Target, a DinB superfamily protein from Bacteroidota: MSSTLLEFFERDLLKLREEIGLYAEESAIWEVRGSIANSAGALCLHLTGNLRHFIGAVLGNTGYIRQRDLEFSLRNVPRVELLAGIDEARTDIKNVLQHFSEADFDKTYPLEKHGQVVSNRYMLLHLLTHLNYHLGQVNYHRRLVS

Starting antibody Fv: VH: QVQLVQSGAEVKKPGASVKVSCKASGYISLTQAIHWVRQAPGQGLEYMGWIISLFGVTNYAQKFQGRVTMTRDTSISTVYMEVRRLRSDDTAVYYCATLQGPDDVWGQGTLVTVSS VL: DIVMTQSPSSLSASVGDRVTITCRASQNINNFLHWYQHEPGKAPKLLIYAADSLEGGVTSRFSGSGSGTDFTLTISTLQPEDFATYYCLQYYNGIVTFGGGTKVDIK

Computed backbone of the complex, before any changes:
């Protein structure tokens, strides 16, 4: 389980890194058009803040302090900092999951999800699907604004 | 390997202010909180607060609200901690730190002496 | 703020002794607790992070246990270099508090 999750998190985060890098103009990362609510920049900050919080801080105890509202309100964060945040999320995930046993996946996740007790397995799968969902949004945003 | 390098020792009079710098030599994420901790002579470690450079967000321990200001200059990878209206009981060694595990990093400490 | 009650405030021990130090949090902090060793004139040194994880380069004589509100640092076989002051630090939800410290003196 841990090697499979590591593979998928790494795959999707490297793809996110590639997508952020592929914007021809750095300002385009921050564009909002039509009825979409969030730029690719905001989605990137949200994904890395989410993963660094729920995996890094909660499971890995990195001391990361999440600023969820600022993930959505900041504008024009330099591309180099977006890429660094992706790499830090990758590091946090590797440090946590490469030592996870099958028993660790069955343990209770330390925080409740919508008032419910969930396993680490459940939470990690949720986080992977959340990453993949927003990665798709970033890909389409880049194609739309390019 | 990351290091936190602090400004040198300072001697101040009561009522003055002191501003201590903490510069990263090596890469530290702008989303990494930098914490400030002090130790007065004969006292335990005392937490002061944190700053996150990317967001410009600060959080101060209750004892220091209103007297401490933390700022940053991201262009030189430096955060600052300023204590205003200094008293003799503010004499201490002041540290910046990441307070993270693994790979915790601490500055070397800055002695601030407040005397008449 | 979350109050951390650390005990004992001091203890005397001999080389070779097993030493235990406790911290109690005023509310549930999960496992968001570090243990530090501090010698005068030096920066504090992280020993244990996340209640029970050993920091790199730290001898396995040190171990941590506990979760929720009650935490313990154990030194299995005290060495001459272990005479120092020890602090717990909680970091739950961006709120940071040190315990009062435990001075370990030579007997």
């Amino acid at each position: 389980m841990s090697s499979t999750l590591l593979e998928f998190f790494e795959r999707d985060l490297l793809k996110l890194r590639e997508e952020i890098g592929l914007y021809a103009e750095e300002s385009a990362i921050w564009e909002v058009r039509g009825s979409i609510a969030n730029s690719a920049g905001a989605l990137c900050l949200h994904l890395t803040g989410n993963l660094r919080h729920f995996i890094g801080a909660v499971l890995g105890n990195t001391g990361y302090i999440r600023q969820r509202d600022l993930e959505f309100s900041l504008r024009n964060v330099p591309r180099v900092e977006l890429l660094a945040g992706i790499d830090e999320a990758r590091t946090d995930i590797k440090n946590v999951l490469q030592h996870f046993s099958e028993a660790d996946f069955d343990k209770t996740y330390p925080l409740e999800k919508h008032g419910q007790v969930v396993s680490n397995r459940y939470m990690l799968l949720h986080l992977l699907t959340h990453l993949n969902y927003h990665l798709g949004q970033v890909n389409y945003h880049r194609r739309l604004v390019s | 390997q990351v290091q936190l390098v602090q400004s040198g020792a300072e001697v101040k009079k009561p009522g003055a202010s002191v501003k201590v710098s903490c510069k990263a030599s090596g890469y530290i994420s702008l989303t990494q909180a930098i914490h400030w901790v002090r130790q007065a002579p004969g006292q335990g470690l005392e937490y002061m607060g944190w700053i996150i450079s990317l967001f410009g967000v600060t959080n101060y321990a209750q004892k220091f609200q209103g007297r401490v200001t933390m700022t940053r200059d991201t262009s030189i990878s430096t955060v600052y901690m300023e204590v205003r209206r200094l008293r003799s009981d503010d004499t201490a060694v002041y540290y910046c730190a990441t307070l993270q595990g693994p790979d915790d990093v601490w500055g070397q400490g800055t002695l601030v002496t407040v005397s008449s | 703020d979350i109050v951390m009650t650390q005990s004992p405030s001091s203890l005397s021990a001999s080389v070779g002794d097993r030493v235990t130090i406790t911290c109690r949090a005023s509310q549930n902090i999960n496992n968001f607790l570090h243990w530090y060793q501090h010698e005068p004139g030096k920066a504090p040194k992280l020993l244990i992070y996340a209640a029970d994880s050993l920091e790199g380069g730290v001898t396995s004589r040190f171990s941590g246990s506990g979760s929720g509100t009650d935490f313990t640092l154990t030194i299995s076989t005290l060495q001459p270099e272990d005479f120092a002051t020890y602090y717990c630090l909680q970091y739950y939800n961006g709120i940071v508090t040190f315990g009062g410290g435990t001075k370990v003196d030579i007997k």

The site spans target loop residues Asn61, Tyr64, Ile65, Gln67 and Leu74, with helices contributing Arg52, Val58, Leu70, Glu81 and Glu88. CDR-H1 faces the charged residues, CDR-H2 covers the stretch from Ile65 to Leu74, and the light chain meets Val58 and Asn61. Numbering is sequential along each chain, not by an antibody scheme. All structures and outcomes are computed, with nothing measured at the bench.

## Variant 1

In the prediction, heavy-chain I52M + light-chain F32L + light-chain Y91W appears to compromise binding severely. In the parent sequence, these positions respectively meet target Ile65 and Gln67, touch Val58, and hydrogen-bond to Asn61. The variant cannot be placed reliably, and no single edit can be blamed.

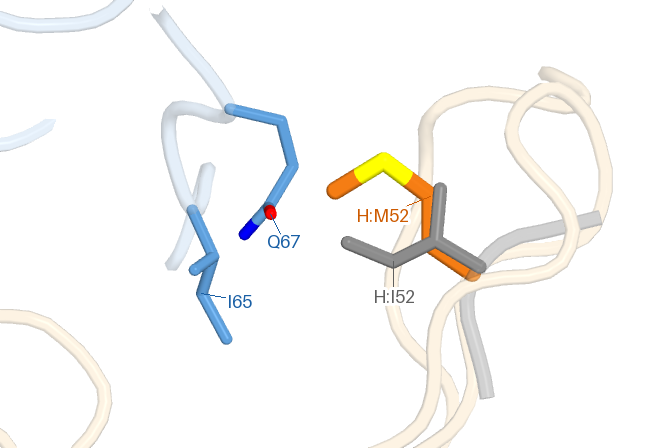
Heavy-chain I52M near target Ile65 and Gln67, with the old side chain gray, the new one orange and target residues blue. Dashes in these pictures mark polar contacts in a single prediction; some don't hold up in repeat predictions, and the text doesn't count them.

## Variant 2

Computed against the parent sequence, heavy-chain W50M is strongly negative for binding. The CDR-H2 tryptophan rests on target Ile65, whereas methionine yields no dependable complex. A flexible chain probably cannot replace the broad, rigid ring.

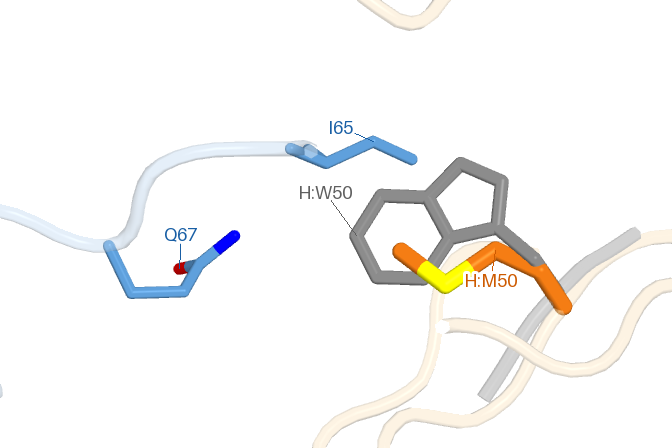
Heavy-chain W50M, overlaid on the earlier pose, with target Ile65 and Gln67.

## Variant 3

When heavy-chain L30F + T31S + I52L enters the parent sequence, predicted binding is greatly weakened. Beforehand, heavy-chain Leu30 touches target Glu81, Thr31 hydrogen-bonds to target Arg52 and meets Tyr64, and Ile52 lies against target Ile65 and Gln67. The new arrangement is too uncertain to reveal a cause.

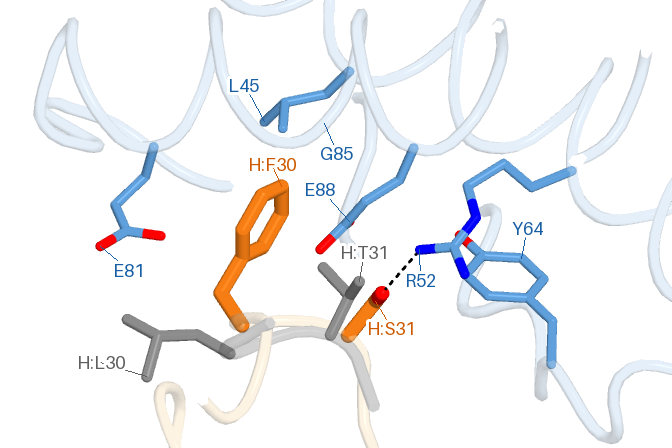
Heavy-chain T31S + L30F with target Arg52, Tyr64 and Glu81.

## Variant 4

Modelled with the target, heavy-chain Y27H + heavy-chain F55P + light-chain G94V is seemingly a much weaker binder. No trustworthy pose emerges. Heavy-chain Phe55 normally covers target Gln67, Leu70 and Leu74, while the other two positions only graze the surface. Losing that ring is a plausible cause, though it is not isolated.

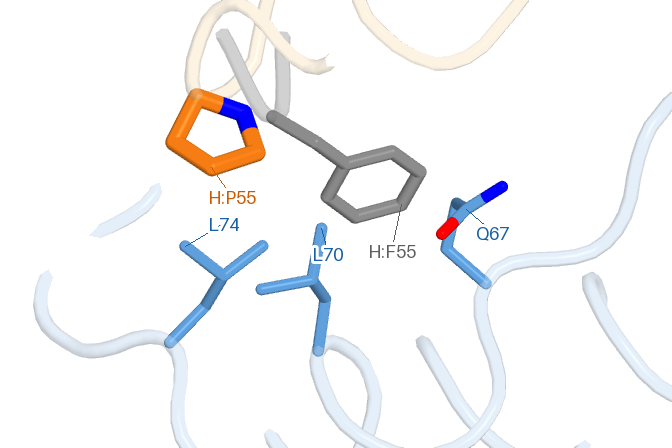
Heavy-chain F55P with target Gln67, Leu70 and Leu74.

## Variant 5

Within CDR-H3, heavy-chain P102Y increases predicted affinity. Proline makes no lasting contact, but tyrosine reaches target Thr62 and hydrogen-bonds to Asp92, presumably helped by its length and hydroxyl. Light-chain Tyr91 moves its hydrogen bond from target Asn61 to the Gly63 backbone, and light-chain His34 settles against target Asn61. The edit is carried forward.

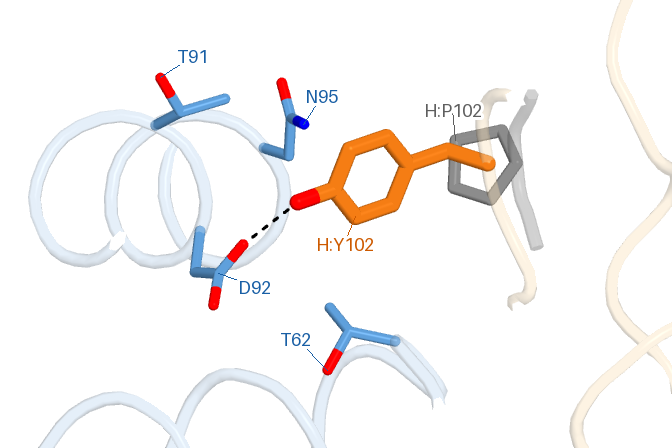
Heavy-chain P102Y with target Thr62, Asp92 and Asn95.

## Variant 6

For heavy-chain V57T + Y102R, predicted binding roughly holds. In CDR-H2, threonine turns a glancing contact with target Gln67 into packing and a hydrogen bond. Arginine gives up the tyrosine's contacts and only brushes target Asn95, and the recent light-chain contacts disappear. Gains and losses may cancel. Neither edit is kept.

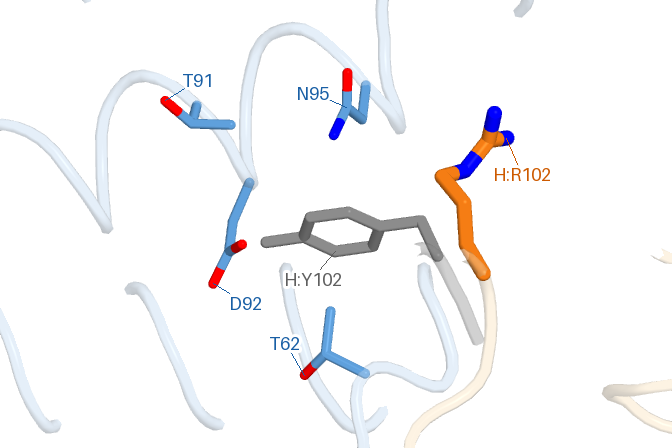
Heavy-chain Y102R with target Thr62, Asp92 and Asn95.

## Variant 7

By computation, heavy-chain S29I + heavy-chain H35N + light-chain Y92R appears to impair binding badly. In the parent sequence, heavy-chain Ser29 hydrogen-bonds to target Glu88, and heavy-chain His35 skims target Ile65. Light-chain Tyr92 hydrogen-bonds to target His53 and leans on Leu111. Removing the two hydroxyl-bearing side chains may matter, but there is no reliable structure to check.

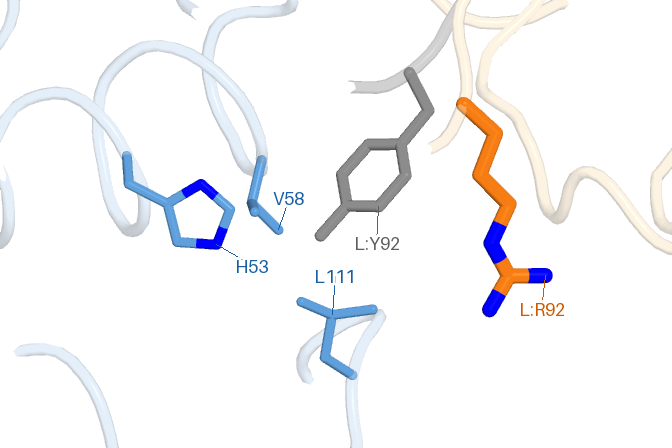
Light-chain Y92R with target His53, Val58 and Leu111.

## Variant 8

Computed against the parent sequence, heavy-chain L30G is about flat for binding. The leucine's contact with target Glu81 goes, as does that of heavy-chain Tyr102 with target Thr62. A nonpolar side chain beside an acid probably contributes little. The parent sequence stays.

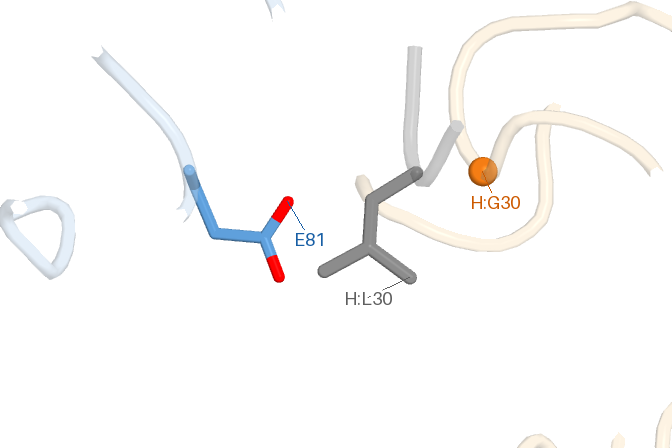
Heavy-chain L30G with target Glu81.

## Variant 9

When heavy-chain W50V is introduced, predicted binding falls sharply. As with methionine, replacing the ring over target Ile65 leaves the complex unresolved. Hydrophobicity alone seems insufficient, suggesting that size and shape count.

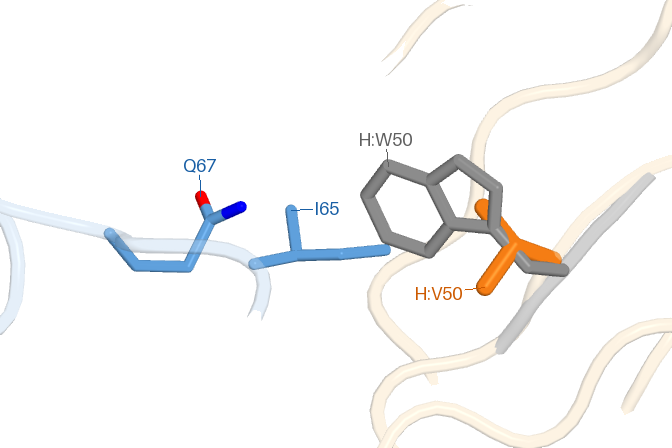
Heavy-chain W50V, overlaid on the earlier pose, with target Ile65 and Gln67.

## Variant 10

In the modelled complex, light-chain F32W + A50L + Y91W is seemingly a far weaker binder. Light-chain Trp32 keeps target Val58 but trades Leu111 for Asn61, which the new leucine also presses against. Light-chain Trp91 still meets target Gly63 but lacks the tyrosine's hydrogen bond, and light-chain Tyr92 loses target His53 and Leu111. Three larger side chains may crowd this edge.

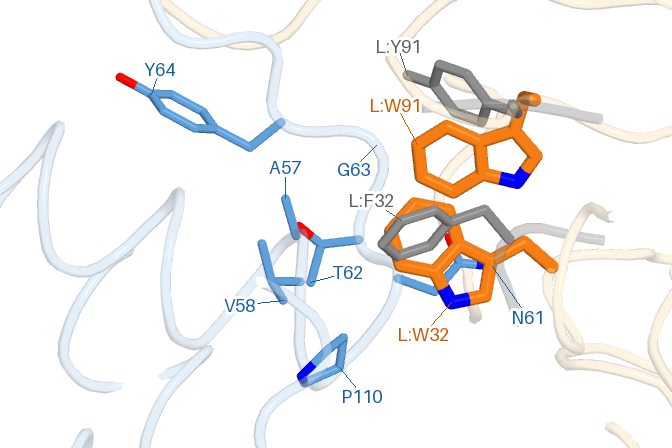
Light-chain F32W + Y91W with target Val58, Asn61 and Gly63.

## Variant 11

Heavy-chain Q32N + G101M raises computed affinity. In CDR-H1, glutamine has no stable partner, whereas the shorter asparagine hydrogen-bonds to target Arg52, a good donor for an amide oxygen. In CDR-H3, glycine's backbone hydrogen bond with target Asn61 gives way to methionine lying against that residue. Either edit could supply the gain, and both join the parent sequence.

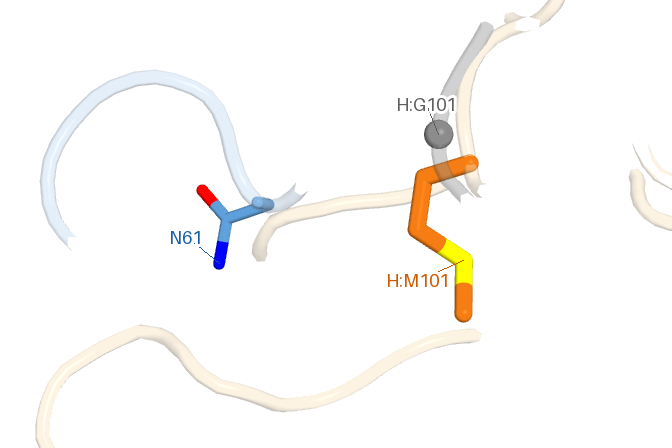
Heavy-chain G101M with target Asn61.

## Variant 12

With heavy-chain L30G + heavy-chain T31S + light-chain Y91N, predicted binding improves. Glycine replaces leucine's packing with a backbone hydrogen bond to target Glu81. Serine and asparagine touch only lightly, surrendering hydrogen bonds to target Arg52 and Gly63, respectively.

Elsewhere, heavy-chain Leu54 and Val57 gain contact with target Leu74 and Gln67, and heavy-chain Met101 forms a backbone hydrogen bond with target Thr62. Heavy-chain Tyr27 and light-chain Tyr92 lose hydrogen bonds. The smaller residues may together let the heavy chain seat better. All three edits are kept.

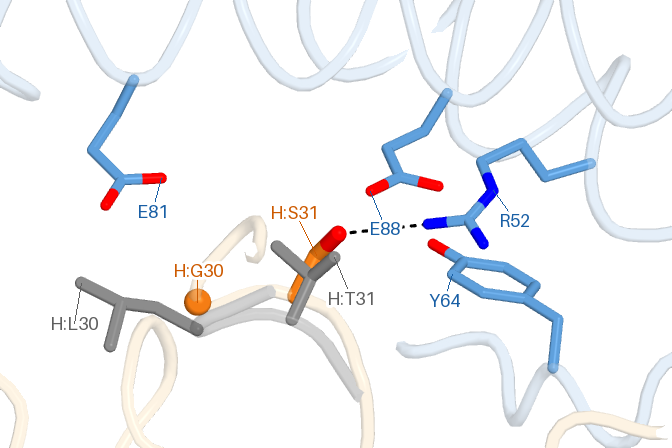
Heavy-chain T31S + L30G with target Arg52, Tyr64 and Glu81.

## Variant 13

In the prediction, heavy-chain F55Y appears to compromise binding. Both rings cover target Gln67, Leu70 and Leu74, so the contacts do not explain the drop. The added hydroxyl may be costly to bury near the leucines.

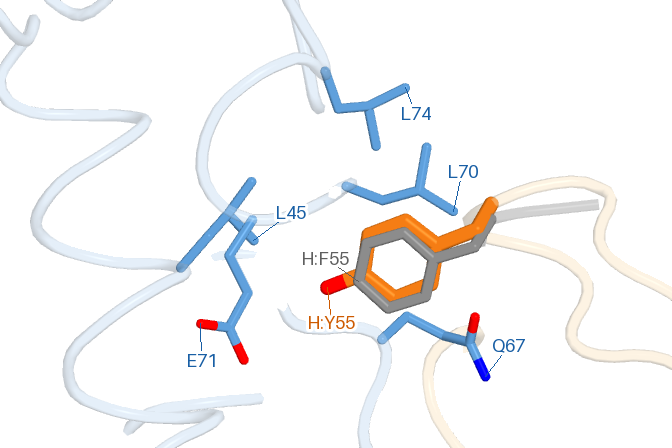
Heavy-chain F55Y with target Gln67, Leu70 and Leu74.

## Variant 14

Computed against the parent sequence, heavy-chain L54R is strongly negative for binding. Leucine nestles against target Leu74 and Val77, while arginine instead forms a salt bridge with target Glu88. Some contacts appear elsewhere, but the backbone hydrogen bonds of heavy-chain Gly30 and Met101 vanish. The charge pair apparently cannot repay those bonds and the lost hydrophobic fit.

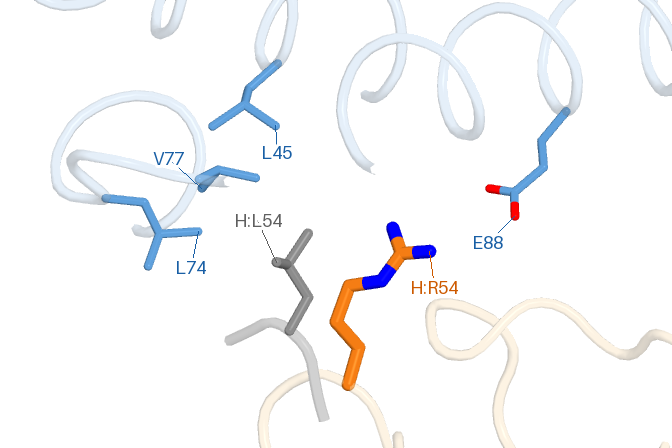
Heavy-chain L54R with target Leu74, Val77 and Glu88.

## Variant 15

When heavy-chain I28L + Q100R + Y102L is introduced, predicted binding is essentially unchanged. Arginine replaces a loosely engaged glutamine and forms salt bridges with target Glu88 and Asp92, but sits near the like-charged Arg52. Heavy-chain Leu102 only skirts target Asn95, where tyrosine covers both Thr62 and Asn95, and heavy-chain position 28 loses a faint contact with target Glu88. Repulsion and lost packing may offset the bridges. The parent sequence stays.

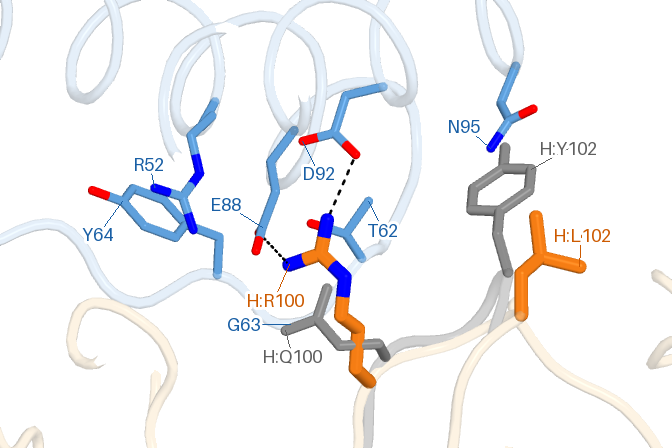
Heavy-chain Q100R + Y102L with target Arg52, Glu88, Asp92 and Asn95.

## Variant 16

Modelled with the target, heavy-chain F55W + Y102S is seemingly a weaker binder. Tryptophan retains target Gln67, Leu70 and Leu74, but serine loses Thr62 and Asn95. Heavy-chain Leu54, Val57 and Met101 also shed contacts. The bulkier ring may displace its neighbours, though its effect cannot be separated from the serine's.

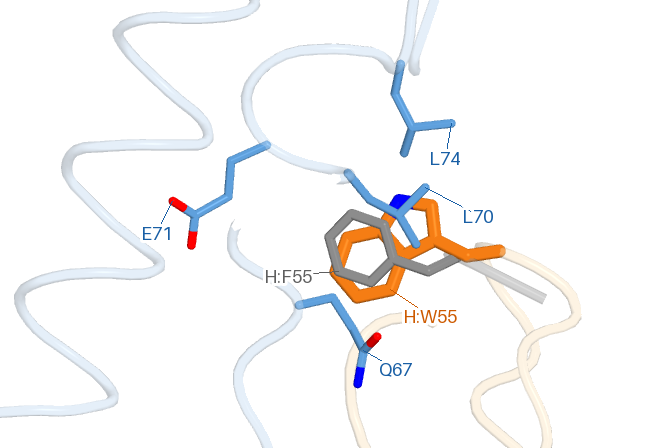
Heavy-chain F55W with target Gln67, Leu70 and Leu74.

## Final design

Variant 12 is the best overall, with far better predicted binding than the start. It carries heavy-chain L30G + T31S + Q32N + G101M + P102Y and light-chain Y91N, and its interface is modelled with confidence.

Final sequence: VH: QVQLVQSGAEVKKPGASVKVSCKASGYISGSNAIHWVRQAPGQGLEYMGWIISLFGVTNYAQKFQGRVTMTRDTSISTVYMEVRRLRSDDTAVYYCATLQMYDDVWGQGTLVTVSS VL: DIVMTQSPSSLSASVGDRVTITCRASQNINNFLHWYQHEPGKAPKLLIYAADSLEGGVTSRFSGSGSGTDFTLTISTLQPEDFATYYCLQNYNGIVTFGGGTKVDIK

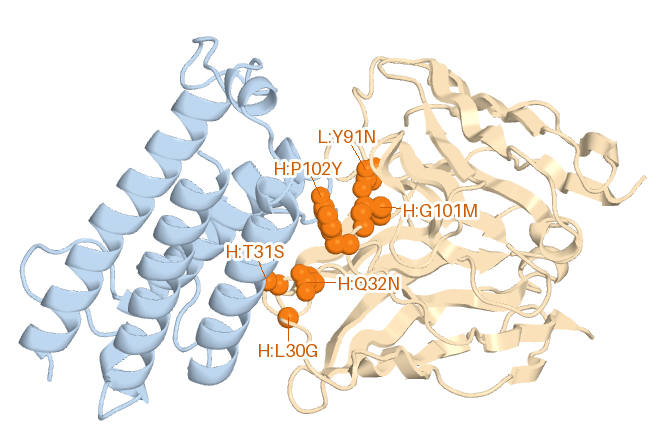
The whole final complex, with the target pale blue, the binder pale orange and side chains that differ from the start as orange spheres.

## What this target wants

The predictions favor a hydrophobic CDR-H2: heavy-chain Trp50 and Ile52 over target Ile65, heavy-chain Leu54 against target Leu74 and Val77, and a plain phenyl ring at heavy-chain position 55 across target Gln67, Leu70 and Leu74.

In CDR-H1 they favor compact hydrogen-bonding residues, with heavy-chain Gly30 meeting target Glu81 through its backbone and heavy-chain Asn32 meeting target Arg52. In CDR-H3 they favor reach, with heavy-chain Met101 and Tyr102 covering target Asn61, Thr62 and Asn95. Of these gains, only the tyrosine's is isolated, and arginine or leucine is tolerated there alongside other edits. Light-chain Asn31, Phe32 and Ala50 surround target Asn61.

The predictions argue against shrinking heavy-chain Trp50, adding a hydroxyl to heavy-chain Phe55, trading heavy-chain Leu54's packing for a salt bridge, or enlarging light-chain positions 32, 50 and 91 together.